# Antibody variants against a Bacteroidota NUDIX hydrolase

The surface this antibody covers is rich in glutamate. It spans helices, strands and loops of a NUDIX hydrolase from Bacteroidota, with a few arginines and hydrophobic side chains set among the acids.

Target sequence: MFNIRVYGILINENRQVLVSDEKIRGGFYTKFPGGGLEFGEGTRDCLAREFMEEMELKVQVGEHIYTTDFFQMSAFNPSHQIISIYYFTHALEEIKAPLRTIPFDFDESQLRKYEETNEIETFRFINWHEFNEDAVTLPIDKIVASMVKSR

Starting antibody Fv: VH: QVQLVQSGAEVKKPGSSVKVSCKASGGNVNVGRLSWVRQAPGQGLEYLGWIRPFNDVAKYNEKFKGRVTITADKSTSTAYMELSSLRSEDTAVYYCARSLHFKASNTHTPAYWGQGTMVTVSS VL: DVVMTQSPLSLPVTLGQPASISCRSSQSLLQSMGNSDLYWFQQRPGQSPRRLIYKVSNRNSGVPDRFSGSGSGTDFTLKISRVEAEDVGVYYCMQSLELPFTFGQGTKLEIK

Co-folded model of the target and the binder:
């Protein structure tokens, strides 16, 4: 089975990169915001939907950055093969979602939501000089972080 | 928490249609999925389909192909399920449910259920 | 469609005694190591269903710890360590691996 994932690289006016700190079934991951493509939507629509679902944020999906062209088994489902697609993404309004200054800084409300699905996220910006492949957890995200940093 | 309030009971004749409403409160309907499930008297649960109101994408149980339509009105935070060409075997309680999404596995499950709407189809 | 088969369909139990409900799927529900798209719902008499357990073994908030789920792949079990009067009702397993999501037939738990 194919699992298509779409992620957004949002860099604000201060050249800070938005990341998602996620707790998923006990594991801790720093990722770019996004999620799985669902039937009935294009990849750009998927990304806009994910930003609305995770941050209640309207975005414009911009330039394509990368699509994986190698085999990657899903970290969360060994019967799934992953295709990951990355776009630059731009906020169309002020970000109202809570933003943190340290990794994985979940509040009580977020931790209660974790008990309903074993999944939770919170968001922070990384200063450009600190942004590189080591700022993110998973191999495909590291590839994209290096590409973005080289620009 | 999210609360779901459904429209009242209906009595319908065979061959007609029914449209059941489900109003969501206590959350942004655009960030979730709403499921529809029915239960015939004395029987088990049967999944009808779901809608994602953000982009009006709906998916259906193929058993009801062409007879069921699920829609949403984002301005009123209300979802609708319409079942056409009613038969006596469509007599059931119809539930809407707010589904919780599992992002990593890209699936969802009914979690917070409405009170149910009895639809009786009789001649 | 994925067929979900529950056993038993009727389960009379003495108060304070354990209860066990089996659910079997026609195909594997495995998503990750030990994590399957299997859920348990409880429907008390005259009420809407409620989710008890998600992803095989995770209790919903407010579900007593006498309820536990286990299993992997195609075979799953819901256990109640000591049945109480409030546990009367019908229990359903459900899969969300693929549409249509499907339920087991239900297991009616009653106090003897």
């Amino acid at each position: 089975m194919f699992n298509i994932r779409v992620y957004g690289i949002l860099i604000n006016e201060n050249r800070q990169v938005l990341v998602s700190d996620e707790k998923i079934r006990g594991g801790f991951y720093t990722k770019f915001p996004g999620g799985g493509l669902e039937f009935g939507e294009g990849t750009r629509d998927c990304l806009a939907r994910e930003f609305m679902e995770e941050m209640e944020l309207k975005v414009q999906v911009g330039e394509h950055i990368y699509t994986t062209d190698f085999f990657q088994m899903s970290a969360f489902n060994p019967s799934h093969q992953i295709i990951s697609i990355y776009y630059f993404t731009h906020a169309l309004e002020e970000i109202k979602a809570p933003l943190r200054t340290i990794p994985f800084d979940f509040d009580e409300s977020q931790l209660r939501k974790y008990e309903e699905t074993n999944e939770i996220e919170t968001f922070r910006f990384i200063n450009w000089h600190e942004f590189n492949e080591d700022a993110v957890t998973l191999p495909i995200d590291k590839i994209v972080a290096s590409m973005v940093k080289s620009r | 928490q999210v609360q779901l309030v459904q429209s009242g009971a209906e009595v319908k004749k065979p061959g007609s249609s029914v449209k059941v409403s489900c109003k969501a409160s206590g959350g942004n309907v655009n960030v979730g999925r709403l499921s529809w499930v029915r239960q015939a008297p004395g029987q088990g649960l049967e999944y009808l389909g779901w809608i994602r109101p953000f982009n009006d994408v709906a998916k259906y149980n193929e058993k009801f192909k062409g007879r069921v339509t699920i829609t949403a009105d984002k301005s009123t935070s209300t979802a609708y399920m319409e079942l056409s060409s009613l038969r006596s075997e469509d007599t059931a309680v119809y539930y809407c449910a707010r589904s919780l999404h599992f992002k990593a596995s890209n699936t969802h499950t009914p979690a917070y259920w409405g009170q149910g709407t009895m639809v009786t189809v009789s001649s | 469609d994925v067929v979900m088969t529950q056993s038993p369909l009727s389960l009379p139990v003495t108060l304070g005694q354990p209860a066990s409900i089996s659910c079997r799927s026609s195909q594997s529900l495995l998503q990750s190591m030990g994590n399957s798209d299997l859920y348990w719902f409880q429907q008390r008499p005259g009420q809407s269903p409620r989710r008890l357990i998600y992803k095989v073994s995770n209790r919903n908030s407010g579900v007593p710890d006498r309820f536990s789920g286990s299993g992997s792949g195609t075979d799953f079990t819901l256990k109640i360590s000591r049945v109480e009067a409030e546990d009367v009702g019908v229990y359903y397993c459900m899969q969300s691996l693929e549409l249509p999501f499907t339920f087991g037939q239900g297991t009616k738990l009653e106090i003897k």

All structures and binding effects described here are computed predictions, not measurements. Antibody residues carry H: or L: for the heavy or light chain, and target residues have no prefix. Numbering is sequential along each chain. Each variant is built on and compared with the template, the best design so far.

## H:W50K/H:N55R

Two mutations in CDR-H2, H:W50K/H:N55R, come out behind the starting design in the prediction. H:Trp50 only grazes Glu38, while H:Asn55 hydrogen-bonds to Glu41. Neither replacement finds a lasting partner, and nearby H:Arg52 loses its salt bridge to Glu38, although H:Lys103 gains one to Glu121. Adding positive charge is apparently not enough, even against an acidic surface.

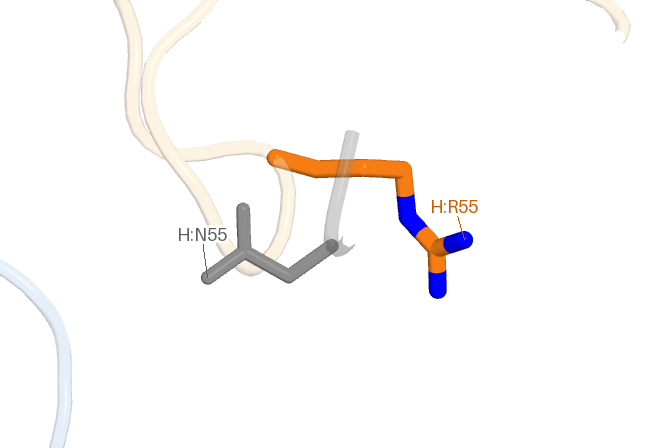
H:N55R with the old binder laid onto the new pose, old side chain gray and new orange; target residues, blue in other close-ups, are too distant to be drawn. Each close-up shows one of several predicted models, with close polar atoms joined by dashes; the discussion ignores those that don't recur across predictions.

## H:N106W/H:Y112H

The CDR-H3 pair H:N106W/H:Y112H scores far below the template. H:Asn106 lies against Gly36 and hydrogen-bonds to the Leu37 backbone, and H:Tyr112 hydrogen-bonds to Glu116. The variant cannot be placed reliably on the target. Tryptophan may be too bulky so close to the target's backbone, but the shorter histidine could also contribute.

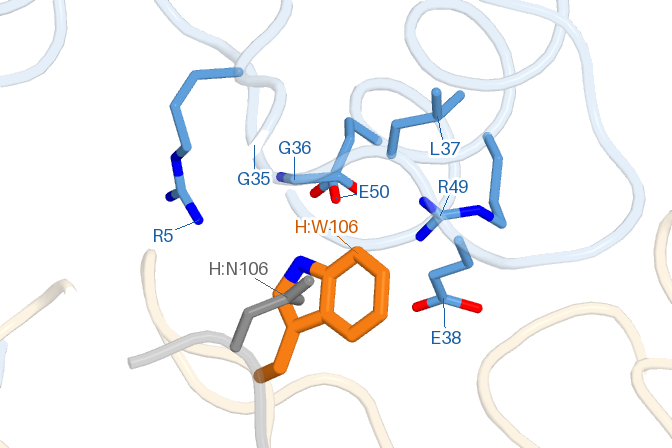
H:N106W with target residues including Gly36, Leu37 and Glu38.

## H:K103Y

With H:K103Y, the design comes out far behind. H:Lys103, in CDR-H3, forms salt bridges with Glu22 and Glu54 and a hydrogen bond to the Gly34 backbone, while its own backbone bonds to Arg5 and Glu119. The tyrosine variant has no dependable binding mode. A neutral ring probably cannot replace a slender, positive side chain in this acidic pocket.

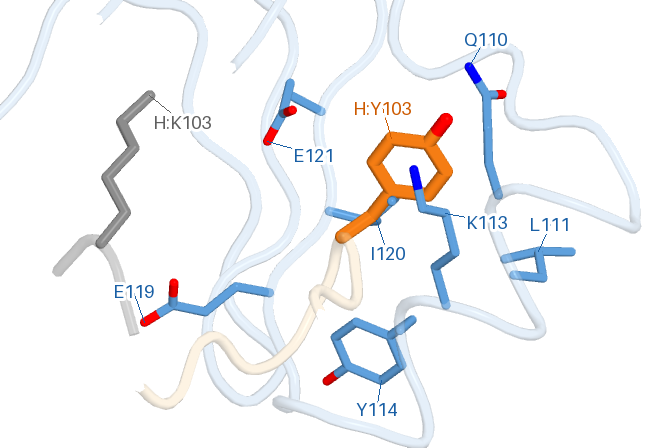
H:K103Y, laid onto the template's pose, with Tyr114, Glu119 and Glu121 among the target residues.

## H:F102N/L:Y54R

Combining H:F102N with L:Y54R leaves the prediction about level, and the template stays. H:Phe102 in CDR-H3 rests on Thr117, a contact asparagine does not keep. The framework residue L:Tyr54 covers Glu115 through Asn118 with packing and hydrogen bonds, whereas arginine only brushes Glu116 and Thr117.

The antibody also shifts, bringing L:Leu30 against Asn77 and pairing H:Lys103 with Glu121. These gains may offset the losses.

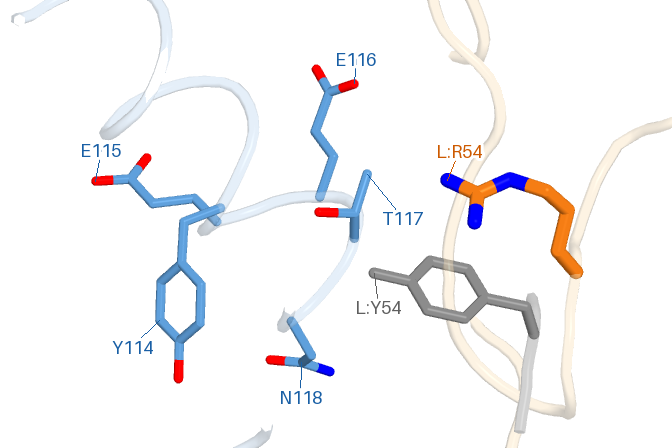
L:Y54R beside the target stretch from Tyr114 to Asn118.

## H:F102T

On its own, H:F102T scores below the template. Threonine still touches Thr117, as phenylalanine does. Elsewhere, H:Arg33 loses its salt bridge to Glu53, and H:His108 takes over from H:Arg52 in packing against Glu38. The preceding variant suffers the same losses and stays level, so the contacts do not clearly explain this result.

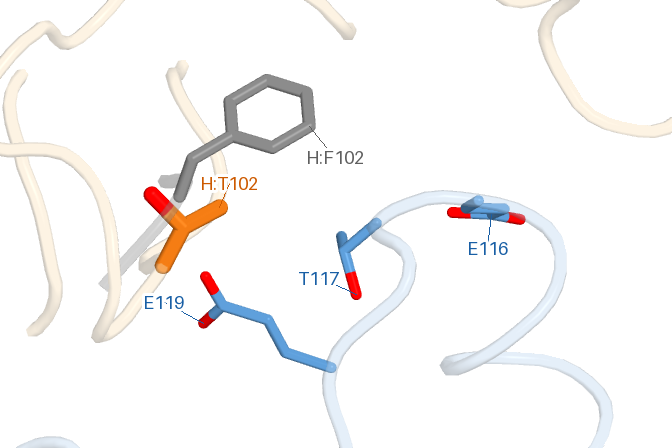
H:F102T with Glu116, Thr117 and Glu119 of the target.

## H:F102W/H:N106S

H:F102W/H:N106S falls far behind in the prediction. The original residues contact Thr117 and the Gly36–Leu37 segment respectively, but the variant's placement is too uncertain to show what replaces those contacts. Tryptophan might crowd the loop, or serine might be too short to reach the Leu37 backbone. The pair cannot separate these possibilities.

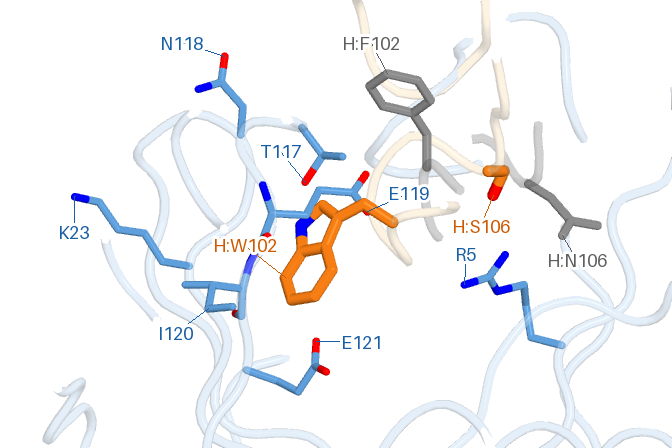
H:F102W/H:N106S, laid onto the template's pose, with target residues including Arg5, Thr117 and Glu119.

## L:N35E/L:F101P

The light-chain pair L:N35E/L:F101P comes out far ahead and becomes the template. In CDR-L1, L:Asn35 hardly reaches Arg25, whereas the longer, negative L:Glu35 lies against it and forms a salt bridge. Neither L:Phe101 nor L:Pro101, in CDR-L3, keeps a contact with the target.

Elsewhere, H:Val57 gains Phe39 and H:His108 hydrogen-bonds to Glu38. H:Arg33 gives up its bridge to Glu53 but also escapes the like charge of Arg49. The new charge pair is the most direct explanation, though proline may help by reshaping its loop.

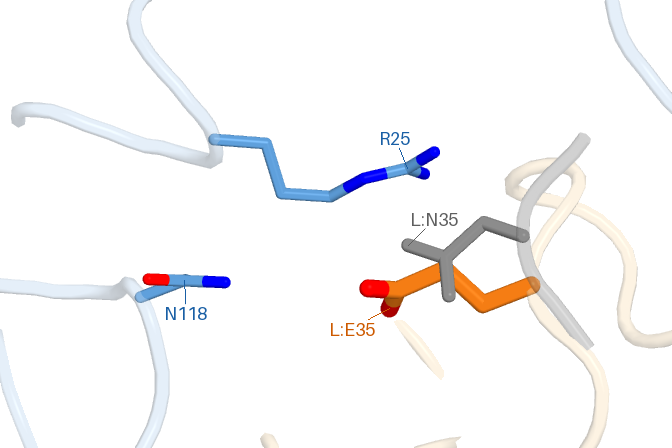
L:N35E with the target's Arg25 and Asn118.

## H:R52P

H:R52P, in CDR-H2, scores far below the new template. H:Arg52 bridges both Glu38 and Glu41 and hydrogen-bonds to the Phe39 backbone, despite lying against the positive Arg49. With proline, no trustworthy complex emerges. Proline offers neither charge nor hydrogen-bond donors, so it presumably dismantles this network, and it may also distort the loop.

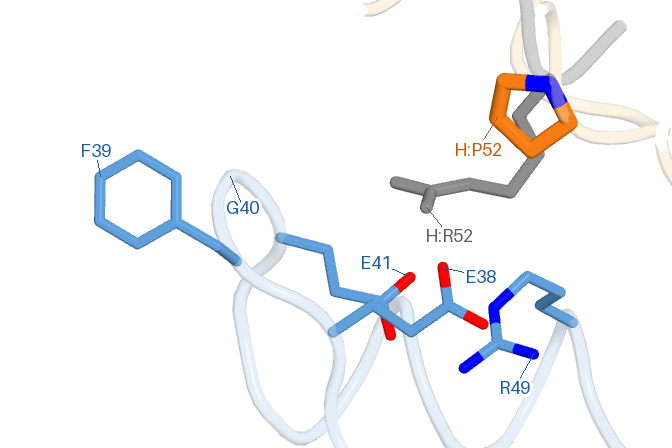
H:R52P with target residues Glu38 through Glu41 and Arg49.

## H:V57L/H:K103S

Together, H:V57L and H:K103S put the design far behind. H:Val57 in CDR-H2 sits against Phe39 and Gly40, and H:Lys103 occupies its acidic pocket; the variant's contacts cannot be assigned with confidence. Serine is short and neutral, and the H:K103Y result makes loss of the lysine the likelier cause, although leucine is not tested alone.

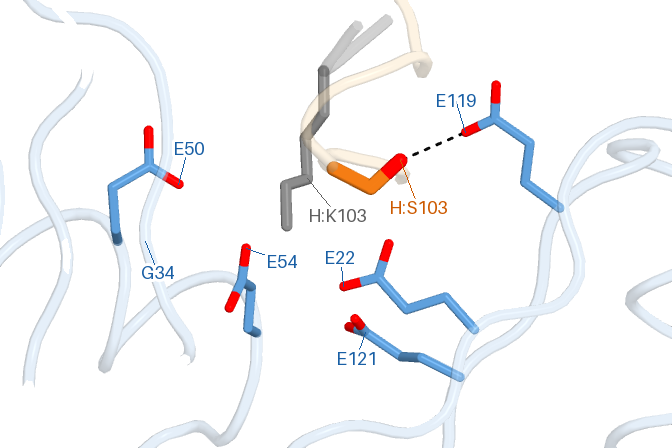
H:K103S with target residues including Glu22, Glu54 and Glu121.

## H:H101R

The CDR-H3 mutation H:H101R scores about even with the template and is not kept. Histidine makes only glancing contacts, while arginine forms salt bridges with Glu50 and Glu53. It also approaches Arg49, and that repulsion, along with the cost of stripping water from charged groups, may cancel the benefit.

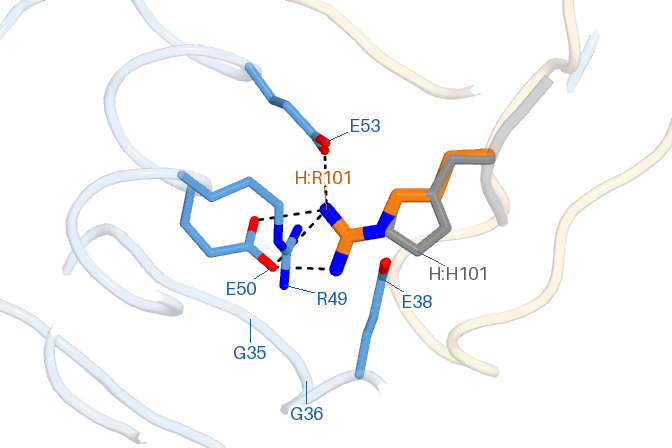
H:H101R with Arg49, Glu50 and Glu53 among the surrounding target residues.

## H:F54Y

H:F54Y makes little difference to the prediction, so phenylalanine stays. This CDR-H2 ring lies on a helix, against Ala48, Arg49 and Met52. Tyrosine keeps the contacts with Arg49 and Met52, suggesting that either ring serves and the hydroxyl adds little.

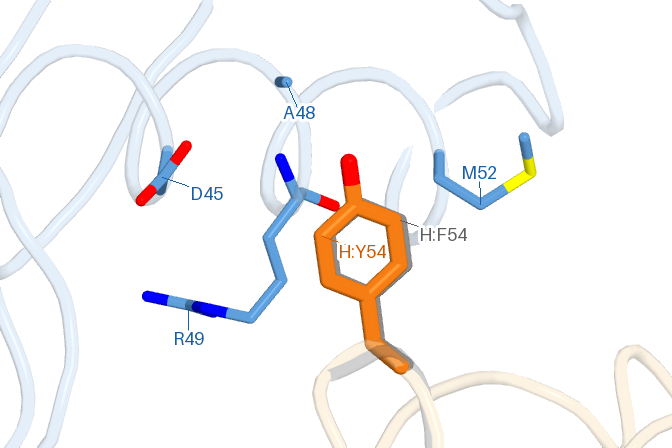
H:F54Y with the target's Asp45, Ala48, Arg49 and Met52.

## H:R52K/L:S32G

The variant H:R52K/L:S32G comes out far behind the template. Lysine preserves the salt bridges to Glu38 and Glu41 but lacks arginine's hydrogen bond to the Phe39 backbone, and H:Val57 loses Phe39 too. In CDR-L1, L:Ser32 touches His80 and bonds through its backbone to Ser74; glycine trades these for a backbone bond with Phe76.

Arginine's branched hydrogen-bonding group may matter beyond its charge, or glycine may loosen the light-chain loop, or both.

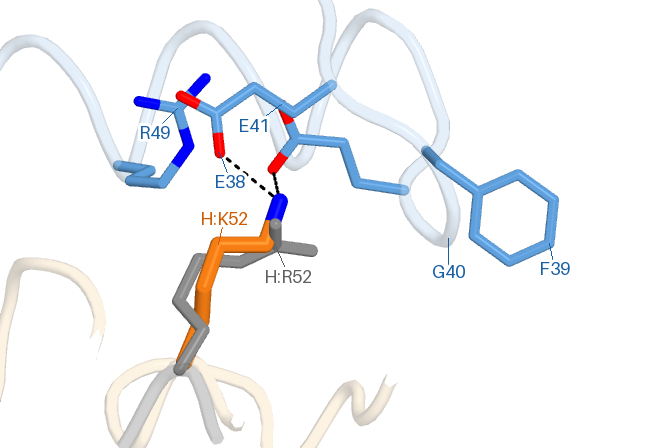
H:R52K with target residues including Glu38, Phe39 and Glu41.

## L:Q31D

L:Q31D scores above the template and is carried forward. In CDR-L1, L:Gln31 only skims Asn77, whereas L:Asp31 hydrogen-bonds to it through its backbone. H:His101 also gains a hydrogen bond to Glu53. Since the aspartate forms no salt bridge with the target, the benefit may come from how the loop settles.

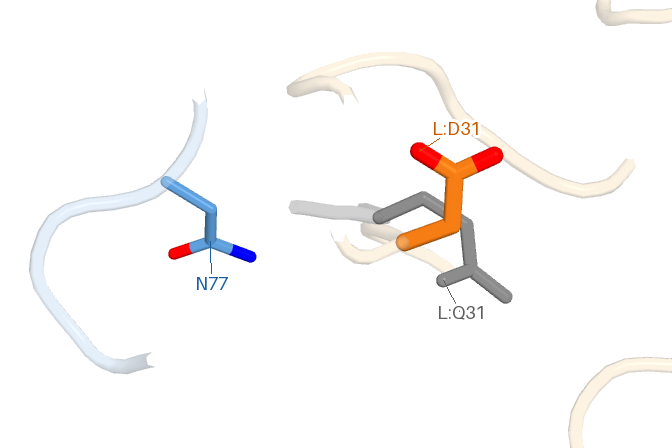
L:Q31D beside the target's Asn77.

## H:K59W/H:K103Q

With H:K59W/H:K103Q, the design comes out behind. H:Lys59 in CDR-H2 leans on Phe39, but tryptophan holds no contact, and H:Val57 again loses Phe39. H:Gln103 retains the backbone bonds to Arg5 and Glu119, replacing the salt bridges to Glu54 and Glu121 with hydrogen bonds to Glu50, Glu53 and Glu54.

Glutamine may thus be a partial substitute for lysine, which would fit a smaller setback than in the tyrosine and serine variants. The lost charge and lost packing remain confounded.

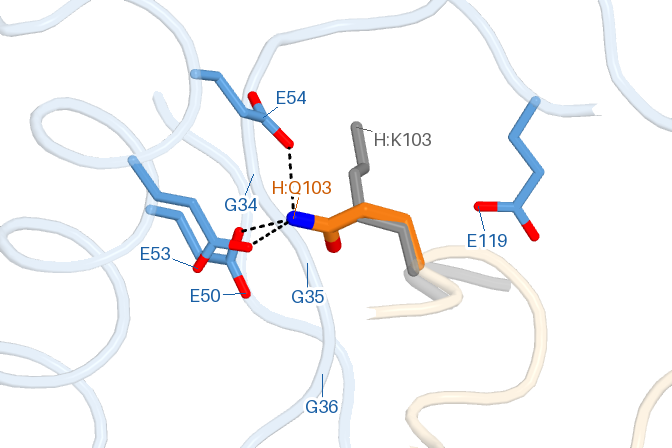
H:K103Q with target residues including Glu50, Glu53, Glu54 and Glu119.

## H:A58S/H:S99E

H:A58S/H:S99E comes out ahead in the prediction, and both mutations are kept. Neither original residue has a persistent target contact. H:Ser58 in CDR-H2 just reaches Phe39, H:Glu99 in CDR-H3 finds no target partner, and H:Asn28 gains a hydrogen bond to Glu56. Direct contacts explain little here; an indirect effect on loop shape is possible.

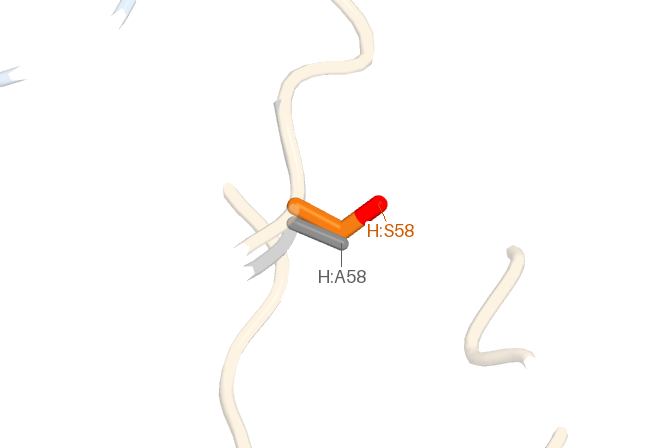
H:A58S, with no target residue near enough to be drawn.

## The resulting design

The best design carries H:A58S/H:S99E and L:Q31D/L:N35E/L:F101P. It scores far above the start, and its interface is modelled with confidence.

Final sequence: VH: QVQLVQSGAEVKKPGSSVKVSCKASGGNVNVGRLSWVRQAPGQGLEYLGWIRPFNDVSKYNEKFKGRVTITADKSTSTAYMELSSLRSEDTAVYYCARELHFKASNTHTPAYWGQGTMVTVSS VL: DVVMTQSPLSLPVTLGQPASISCRSSQSLLDSMGESDLYWFQQRPGQSPRRLIYKVSNRNSGVPDRFSGSGSGTDFTLKISRVEAEDVGVYYCMQSLELPPTFGQGTKLEIK

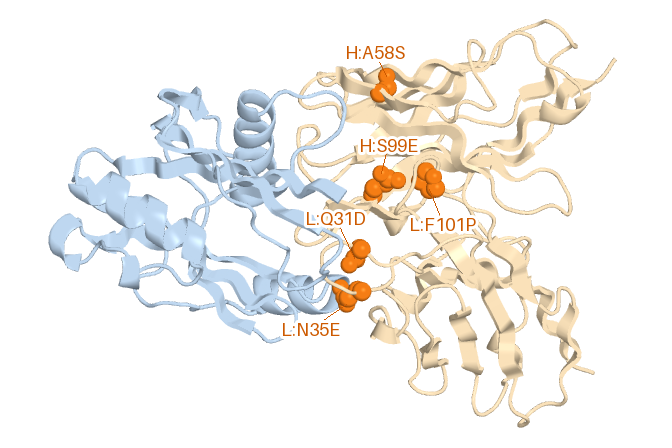
The whole final complex, target pale blue and binder pale orange, with side chains that differ from the start as orange spheres.

## What this target wants from a binder

The predictions favor positive charge at particular heavy-chain sites: H:Lys103 in the pocket lined by Glu54 and Glu121, and H:Arg52 across Glu38, Glu41 and the Phe39 backbone. Single mutations support the importance of both. In CDR-L1 they favor acidic side chains, with L:Asp31 beside Asn77 and L:Glu35 facing Arg25, the latter tested only alongside L:Pro101. H:Ser58 and H:Glu99 are likewise favored as a pair.

Around these anchors, H:Phe54 or a tyrosine suits the helix at Met52, and H:Phe102 is preferred to threonine against Thr117. Paired mutations suggest, less firmly, keeping the small polar H:Asn106 and L:Ser32 and preserving the packing around Phe39.

The predictions disfavor replacing either positive anchor or adding positive residues that find no partner. Even new salt bridges may bring no predicted gain in binding when they place another positive charge beside Arg49.